Target, a DUF2543 family protein from Vibrio: MNESRTPQQNELMDKYYRPVNGSQQRSYDARTDLESHIMKVISKLEYSIDLFDDAIFSATEELESIDMDGQRKEDLLEVIHSLECDKSDFENQKICIERGMEEMCDRFEIETD

Starting nanobody (VHH): QVQLVESGGGLVQAGGSLRLSCGASGTDLSNAYVGWYRQASGKQRELVASIYGPSYIRYADSVKGRFTISRDNAKNTVYLQMNSLKPEDTAVYYCKALKFISRSVLEYWGQGTQVTVSS

The predicted pose of the binder on its target:
């Protein structure tokens, strides 16, 4: 049973593995950095969705304070509609990014074994 | 169709408490704008409290610190907990829900529930 290497074999192993080991570590680091950046994007989307909700609430409070139908009420309804559409777009973007991150993590786990 | 049903009103002594409920059928209140309004005899209807989505809440100045609006999504119900009641809180209380459809709005009102606070 010969499980040990000679010093010369160790030297050759070090020589030819050093570039590979560095590249493997850089690939792992890049994945971790990407995951971190994706989480920051998700947080920013959540923050934007909160701002849309705040705007919709405030605009709805103003809408409710108007006693009679008229141009102001129609303008507010148009703004609320626009805000709701944009909020929905951000919610959909968040869902897509979350799903893509889950798939990426699953694929890497399978490939490391 | 859409129906809102208020309950929980009644006669109570000053300083007492009541909890009003607004149950909905035919629409989902979980992401709706819902307001509690009250109308005292001979006065205009006024907003008491409103709730929108998970955390946007507003109160009339006259009820801040005494009333609490909340929502139970599992029961599709919005509540108004009224504490430290005063005779001036005597009114018919209504719940109202808004449904935005494209560039317009549908309003749904409950039938109202009487709250009477005796001195």
């Amino acid at each position: 049973m010969n499980e040990s290497r000679t010093p010369q074999q160790n030297e050759l192993m070090d020589k030819y593995y050093r570039p590979v080991n560095g590249s493997q570590q850089r690939s792992y680091d890049a994945r971790t950095d990407l995951e971190s950046h994706i989480m920051k994007v998700i947080s920013k989307l959540e923050y934007s969705i909160d701002l849309f909700d705040d705007a919709i609430f405030s605009a709805t409070e103003e809408l409710e304070s108007i006693d009679m139908d008229g141009q102001r009420k129609e303008d507010l309804l148009e703004v609320i509609h626009s805000l709701e559409c944009d909020k929905s777009d951000f919610e959909n973007q968040k869902i897509c990014i979350e799903r893509g991150m889950e798939e990426m993590c699953d694929r890497f786990e399978i490939e490391t074994d | 169709q859409v129906q809102l049903v208020e309950s929980g009103g009644g006669l109570v002594q000053a300083g007492g408490s009541l909890r009003l409920s607004c149950g909905a059928s035919g629409t989902d209140l979980s992401n709706a704008y819902v307001g509690w309004y009250r109308q005292a005899s001979g006065k205009q209807r006024e907003l008491v409290a409103s709730i929108y989505g998970p955390s946007y809440i507003r109160y009339a100045d006259s009820v801040k610190g005494r009333f609490t609006i909340s929502r139970d999504n599992a029961k599709n119900t919005v509540y108004l907990q009224m504490n430290s009641l005063k005779p001036e809180d005597t009114a018919v209380y209504y719940c109202k829900a808004l449904k935005f459809i494209s560039r317009s709005v549908l309003e749904y009102w409950g039938q109202g529930t009487q709250v009477t606070v005796s001195s």

All structures and binding outcomes described here were computed, and none was measured.

## Step 1: G53K

With G53K in CDR2 (numbered sequentially along the chain), the nanobody was expected to bind about as well as the starting design, which remained the reference, meaning the best design so far. Glycine had no steady contact with the target. Lysine formed a salt bridge with target D53 but also approached the positive charge of target K87, so attraction and repulsion may have cancelled.

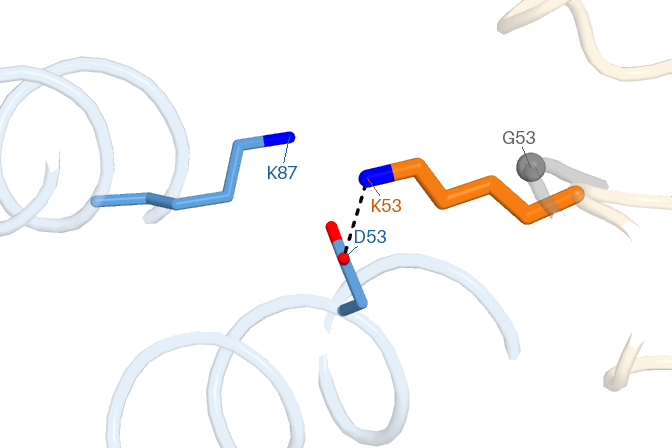
G53K with target D53 and K87, showing the old residue in gray, the new one in orange and target residues in blue. Here and below, any dashes link polar atoms that lie close in one sampled model; the description keeps to bonds found in a majority of the models.

## Step 2: Y56N

The CDR2 replacement Y56N was expected to give a stronger binder and was carried forward. Tyrosine had hydrogen-bonded to the backbone of target D50 and lain against D53, D54 and F57. Asparagine kept the F57 contact and hydrogen-bonded to D54, while binder Y33 lost its packing against target E64. A small polar amide may have suited this acidic patch better than a bulky ring.

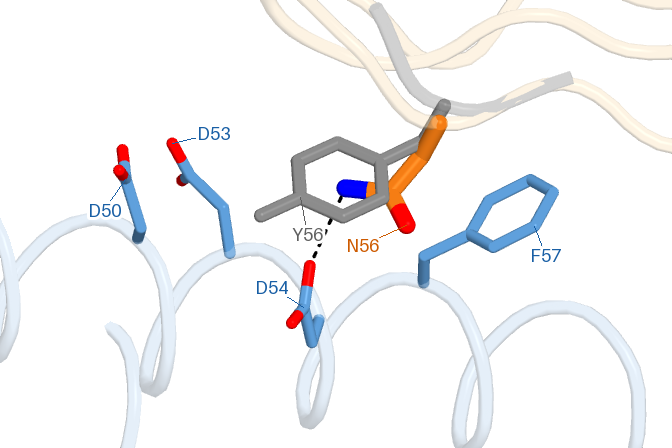
Y56N with target D50, D53, D54 and F57.

## Step 3: V105L

V105L in CDR3 left expected binding essentially unchanged and was not kept. Valine had rested against target L77, whereas leucine only grazed L77 and L63. The longer hydrophobic side chain thus brought no closer packing.

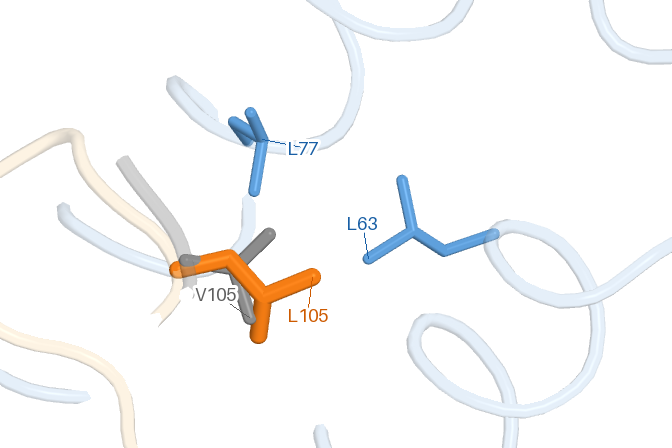
V105L beside target L63 and L77.

## Step 4: F100Y

The CDR3 variant F100Y was expected to be neither a stronger nor a weaker binder, and phenylalanine stayed. Its ring packed against target T60, L63, L77, I80 and E84, a largely hydrophobic patch. Tyrosine added a hydrogen bond to T60 but lost the L63 contact, apparently an even exchange.

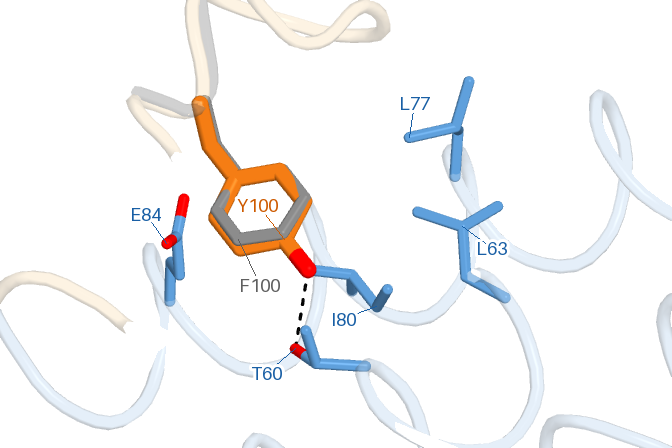
F100Y among target T60, L63, L77, I80 and E84.

## Step 5: S55R

S55R in CDR2 produced a design that was expected to be a stronger binder, and it became the reference. Serine had made no consistent contact, but arginine reached target D50, packing against it and forming a salt bridge. The gain probably came from pairing a long, positive side chain with an available carboxylate.

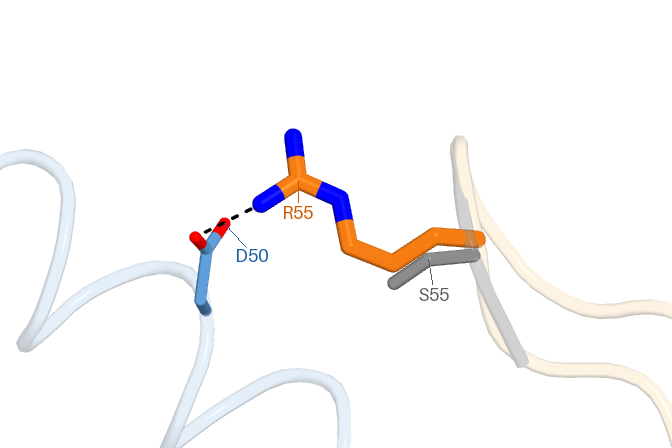
S55R next to target D50.

## Step 6: F100V

F100V was expected to make the nanobody a weaker binder and was dropped. Valine still contacted target L77 and I80 but no longer reached T60, L63 or E84, and binder R103 lost its packing against target H81. The small branched side chain seemed unable to cover the surface that the ring had occupied.

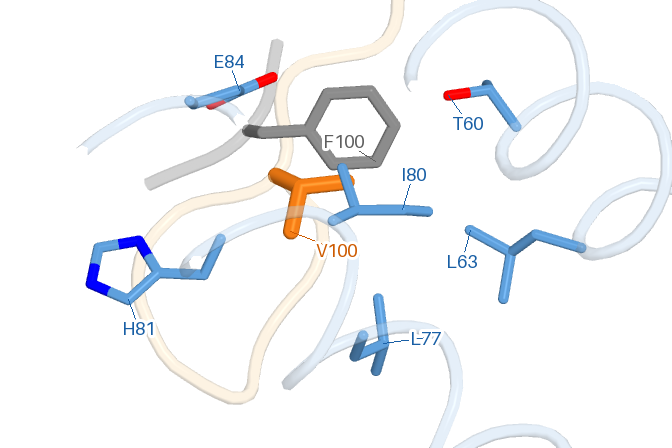
F100V with target T60, L63, L77, I80, H81 and E84.

## Step 7: F100Y

Retested on the reference that now contained R55, F100Y was again expected to bind about equally well and was not adopted. As before, tyrosine gave up target L63 and hydrogen-bonded to T60. Binder N56 also gained packing against target D54, with no evident benefit.

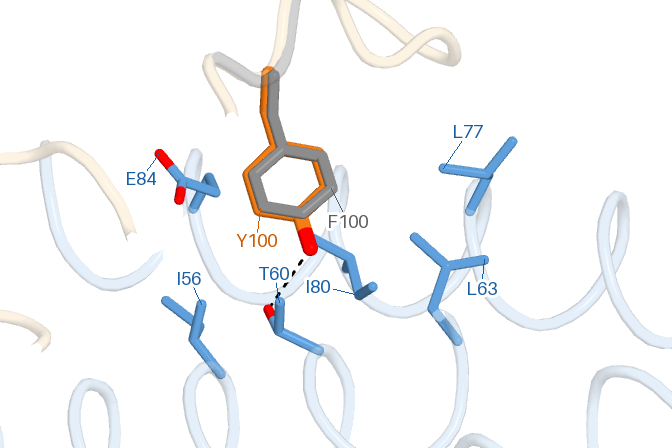
F100Y with target I56, T60, L63, L77, I80 and E84.

## Step 8: Y52W

With Y52W in CDR2, the design was expected to be a weaker binder, so tyrosine was retained. Both rings packed against target D53, I56 and F57, and tryptophan added a hydrogen bond to D53. These contacts did not explain the decline, although the larger indole may have fitted less comfortably.

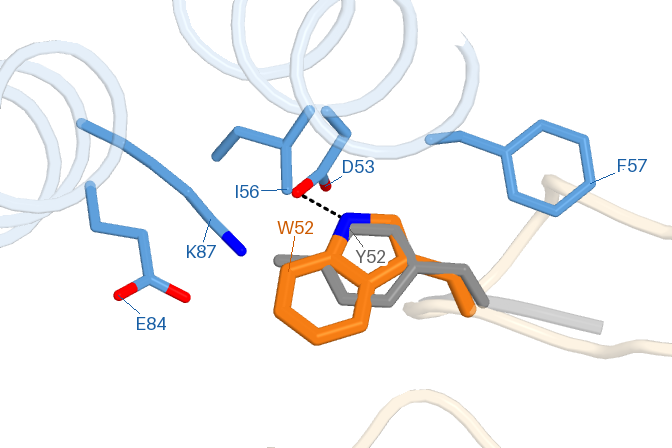
Y52W with target D53, I56, F57, E84 and K87.

## Step 9: S50R

The CDR2 replacement S50R was expected to yield a far weaker binder and was discarded. Serine had hydrogen-bonded to target E61. Arginine formed salt bridges with target E61 and E64 and lay against F57, and binder N56 gained packing with target D53. However, binder Y33 lost both its hydrogen bond and its packing with E61, and binder R103 lost its packing with target H81. The long side chain probably disrupted its neighbours at a cost that the new salt bridges could not repay.

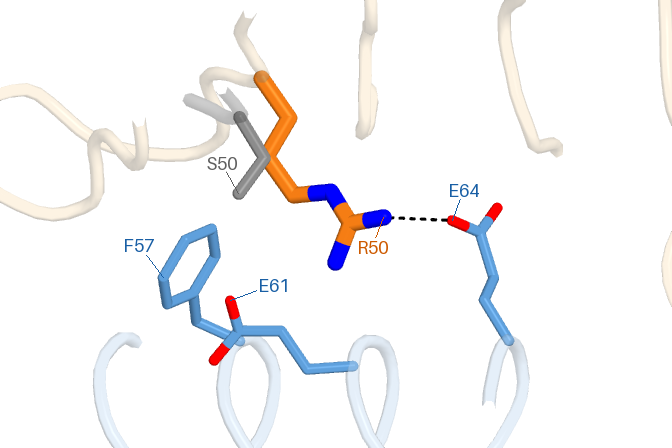
S50R beside target F57, E61 and E64.

## Step 10: S102G

S102G in CDR3 made no appreciable difference to expected binding, and the reference stood. Serine and glycine both hydrogen-bonded to target H81 through the backbone, which suggested that the serine side chain contributed little.

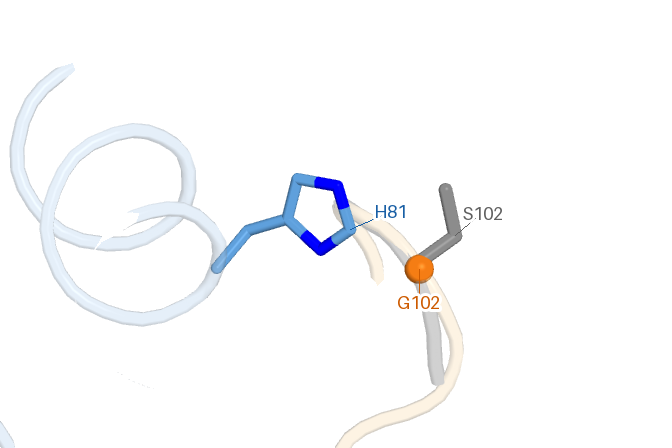
S102G next to target H81.

## Step 11: R103K

The R103K variant, altered in CDR3, was expected to match the reference as a binder and was not kept. Like arginine, lysine packed against target E78 and H81 and formed a salt bridge with E78. Either long, positive side chain appeared adequate here.

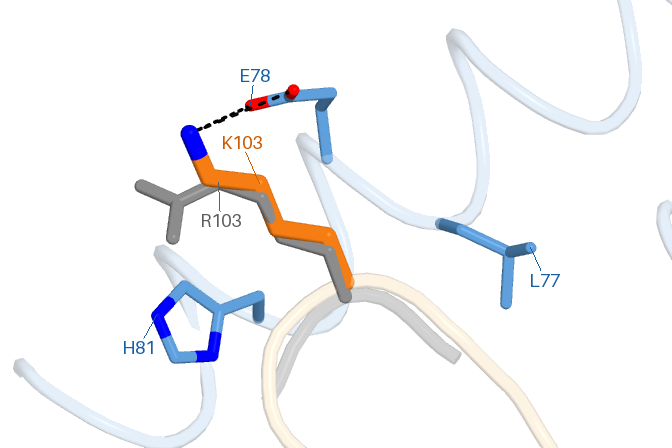
R103K with target L77, E78 and H81.

## Step 12: S104N

After S104N in CDR3, expected binding was much the same, and serine stayed. Both side chains only brushed target L77, consistent with a peripheral position where exchanging small polar residues mattered little.

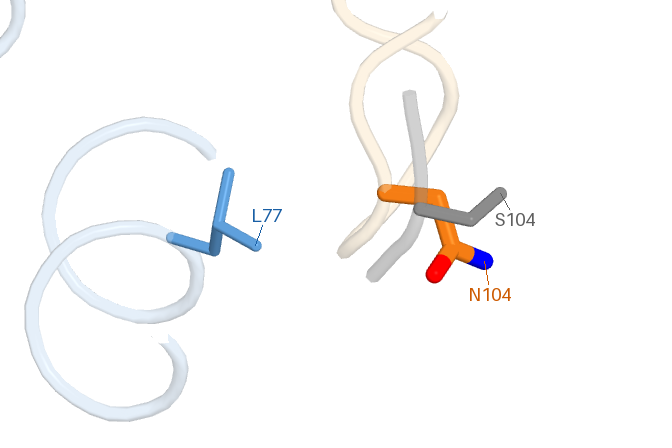
S104N beside target L77.

## Step 13: S102D

S102D was expected to give a binder of similar strength and was not carried forward. Aspartate preserved the backbone hydrogen bond to target H81. Its negative charge was tolerated despite the acidic target, perhaps because the side chain made no contact of its own.

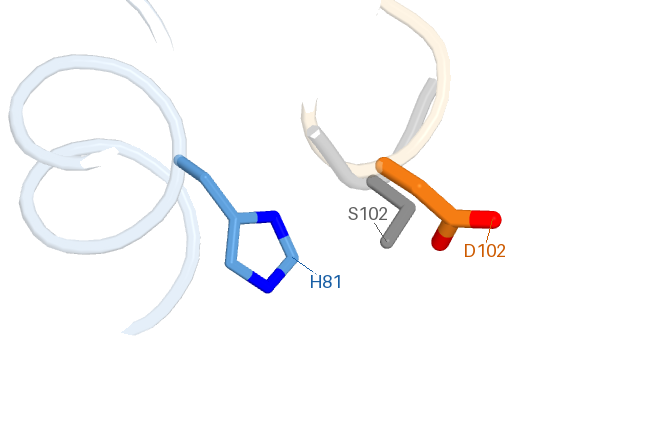
S102D with target H81.

## Step 14: Y33L

Y33L in CDR1 was expected to make a much weaker binder and was rejected. Tyrosine had packed against target F57, T60 and E61 and hydrogen-bonded to E61. The variant could not be placed reliably on the target, so its contacts were unknown. Leucine lacks both the flat ring and the hydroxyl, and either loss could have mattered.

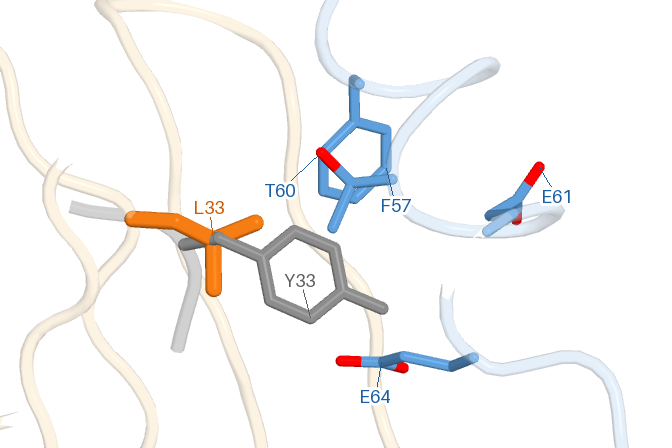
Y33L with target F57, T60, E61 and E64.

## Step 15: R58G

With R58G in CDR2, the nanobody was expected to be a far weaker binder, and the reference was kept. Arginine had lain against target F57 and formed a salt bridge with E61. Modelling gave no trustworthy arrangement for the variant complex, but glycine has no side chain to supply either interaction, which plausibly accounted for the loss.

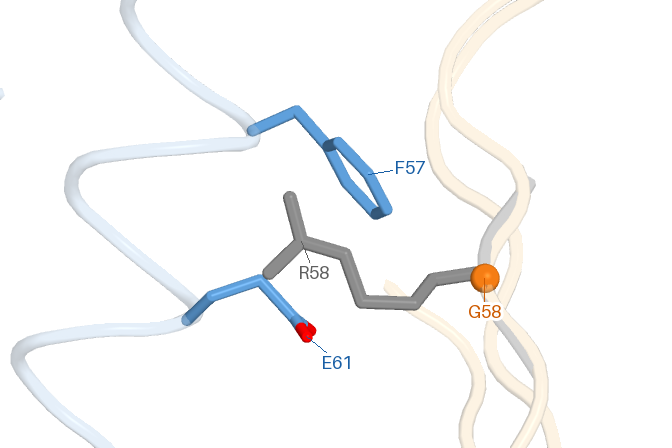
R58G, with the variant laid onto the earlier design's pose, beside target F57 and E61.

## Step 16: G53K

Applied to the reference carrying Y56N+S55R, G53K was expected to give a stronger binder and was adopted. Where glycine had made no lasting contact, lysine packed against target D53. It still lay near the like charge of target K87, and the salt bridge of step 1 was absent. The contacts did not clearly explain the different outcome, though the intervening CDR2 replacements may have changed how lysine fitted.

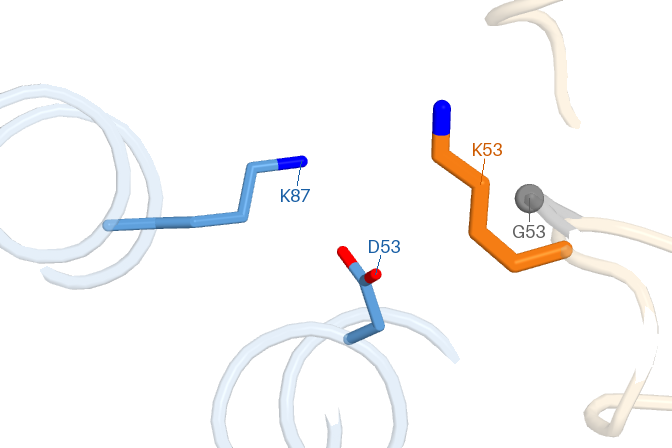
G53K with target D53 and K87.

## Step 17: F100W

The F100W variant was expected to be a weaker binder and was set aside. In this reference, phenylalanine contacted target T60, L63, L77 and I80. Tryptophan kept these and also reached E84, but binder R103 lost its packing against target E78. The larger ring may have disturbed the seating of CDR3.

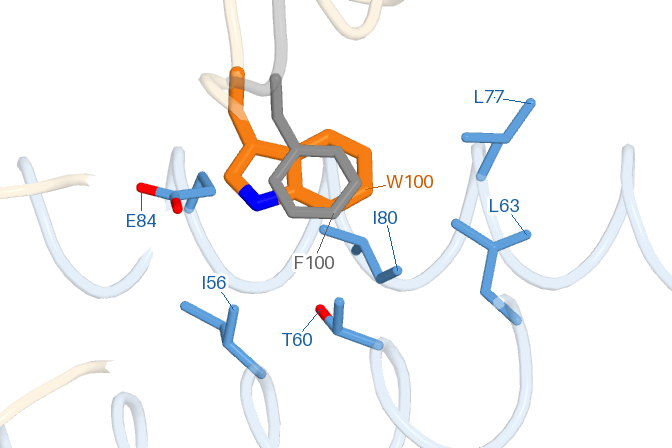
F100W among target I56, T60, L63, L77, I80 and E84.

## Step 18: S102N

S102N was expected to leave binding about level with the reference and was not retained. The backbone hydrogen bond to target H81 persisted, as it had with glycine and aspartate, again suggesting that the main chain did the work at this position.

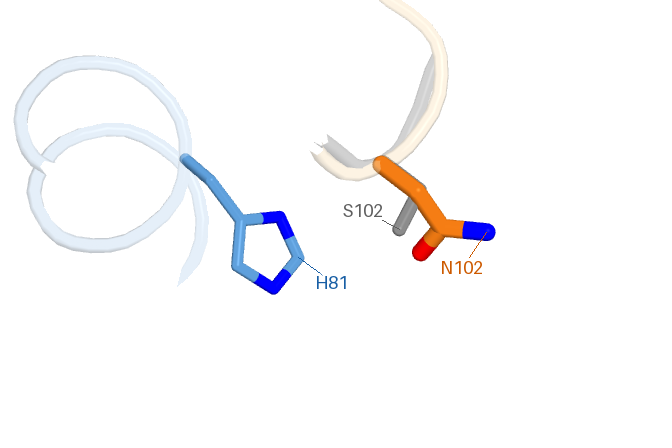
S102N beside target H81.

## Step 19: N56G

N56G gave a design that was expected to be a much weaker binder, so asparagine remained. Glycine lost the hydrogen bond to target D54 and made only a glancing contact with F57, and it may also have loosened CDR2. The benefit of Y56N therefore seemed to involve the asparagine side chain itself, beyond the simple removal of bulk.

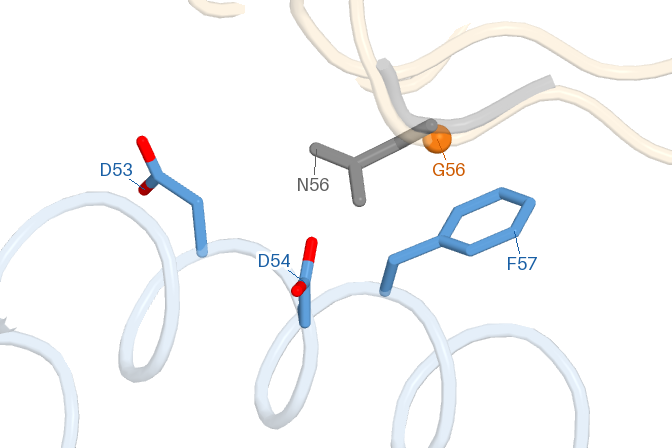
N56G with target D53, D54 and F57.

## Final design

The best design carried G53K+S55R+Y56N and had the sequence: QVQLVESGGGLVQAGGSLRLSCGASGTDLSNAYVGWYRQASGKQRELVASIYKPRNIRYADSVKGRFTISRDNAKNTVYLQMNSLKPEDTAVYYCKALKFISRSVLEYWGQGTQVTVSS

It was expected to be a far stronger binder than the starting nanobody, and its interface was predicted with moderate confidence. All the retained replacements lay in CDR2, facing an acidic helical stretch of the target. Binder K53 packed against target D53, binder R55 formed salt bridges with target D50 and D54, and binder N56 hydrogen-bonded to target D54 while resting against F57.

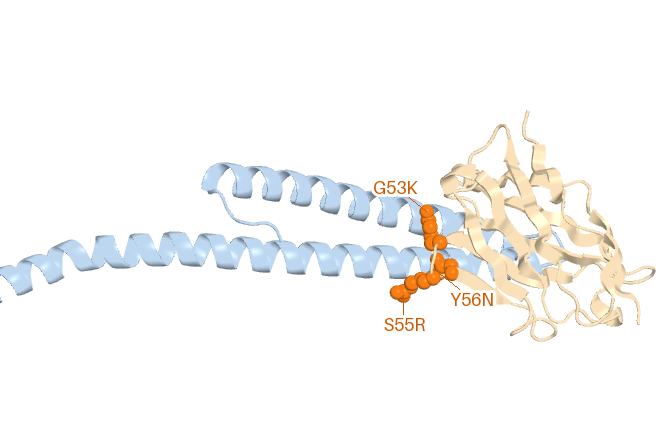
The whole final complex, with the target in pale blue, the binder in pale orange and side chains that differ from the start as orange spheres.

## What the predictions favored

Against this helical, acidic surface, the predictions favored a binder built around Y33 and R58, which both combined packing against target F57 with a polar bond to E61. Nearby, they preferred the small serine at binder position 50 over arginine, and tyrosine at 52 over tryptophan. Opposite target D50, D53 and D54, they favored positive side chains at binder positions 53 and 55 and a compact hydrogen-bonding amide at 56, although K53 helped only once the other two were present.

The hydrophobic patch around target L77 and I80 was best served by phenylalanine or tyrosine at binder position 100. Binder position 103 accepted either arginine or lysine opposite target E78, and positions 102, 104 and 105 tolerated the replacements tried. Binder Y37, K96 and L98 contacted target E64, and binder E107 placed a like charge near it, but none was varied, so their importance remained untested.

The predictions argued against shrinking the binder side chains Y33, N56, R58 and F100, and against much bulkier ones at positions 50, 52 and 100, even when these added contacts. Extra positive charge was favored at previously unengaged positions facing the target's aspartates, and disfavored where it came at the expense of established interactions.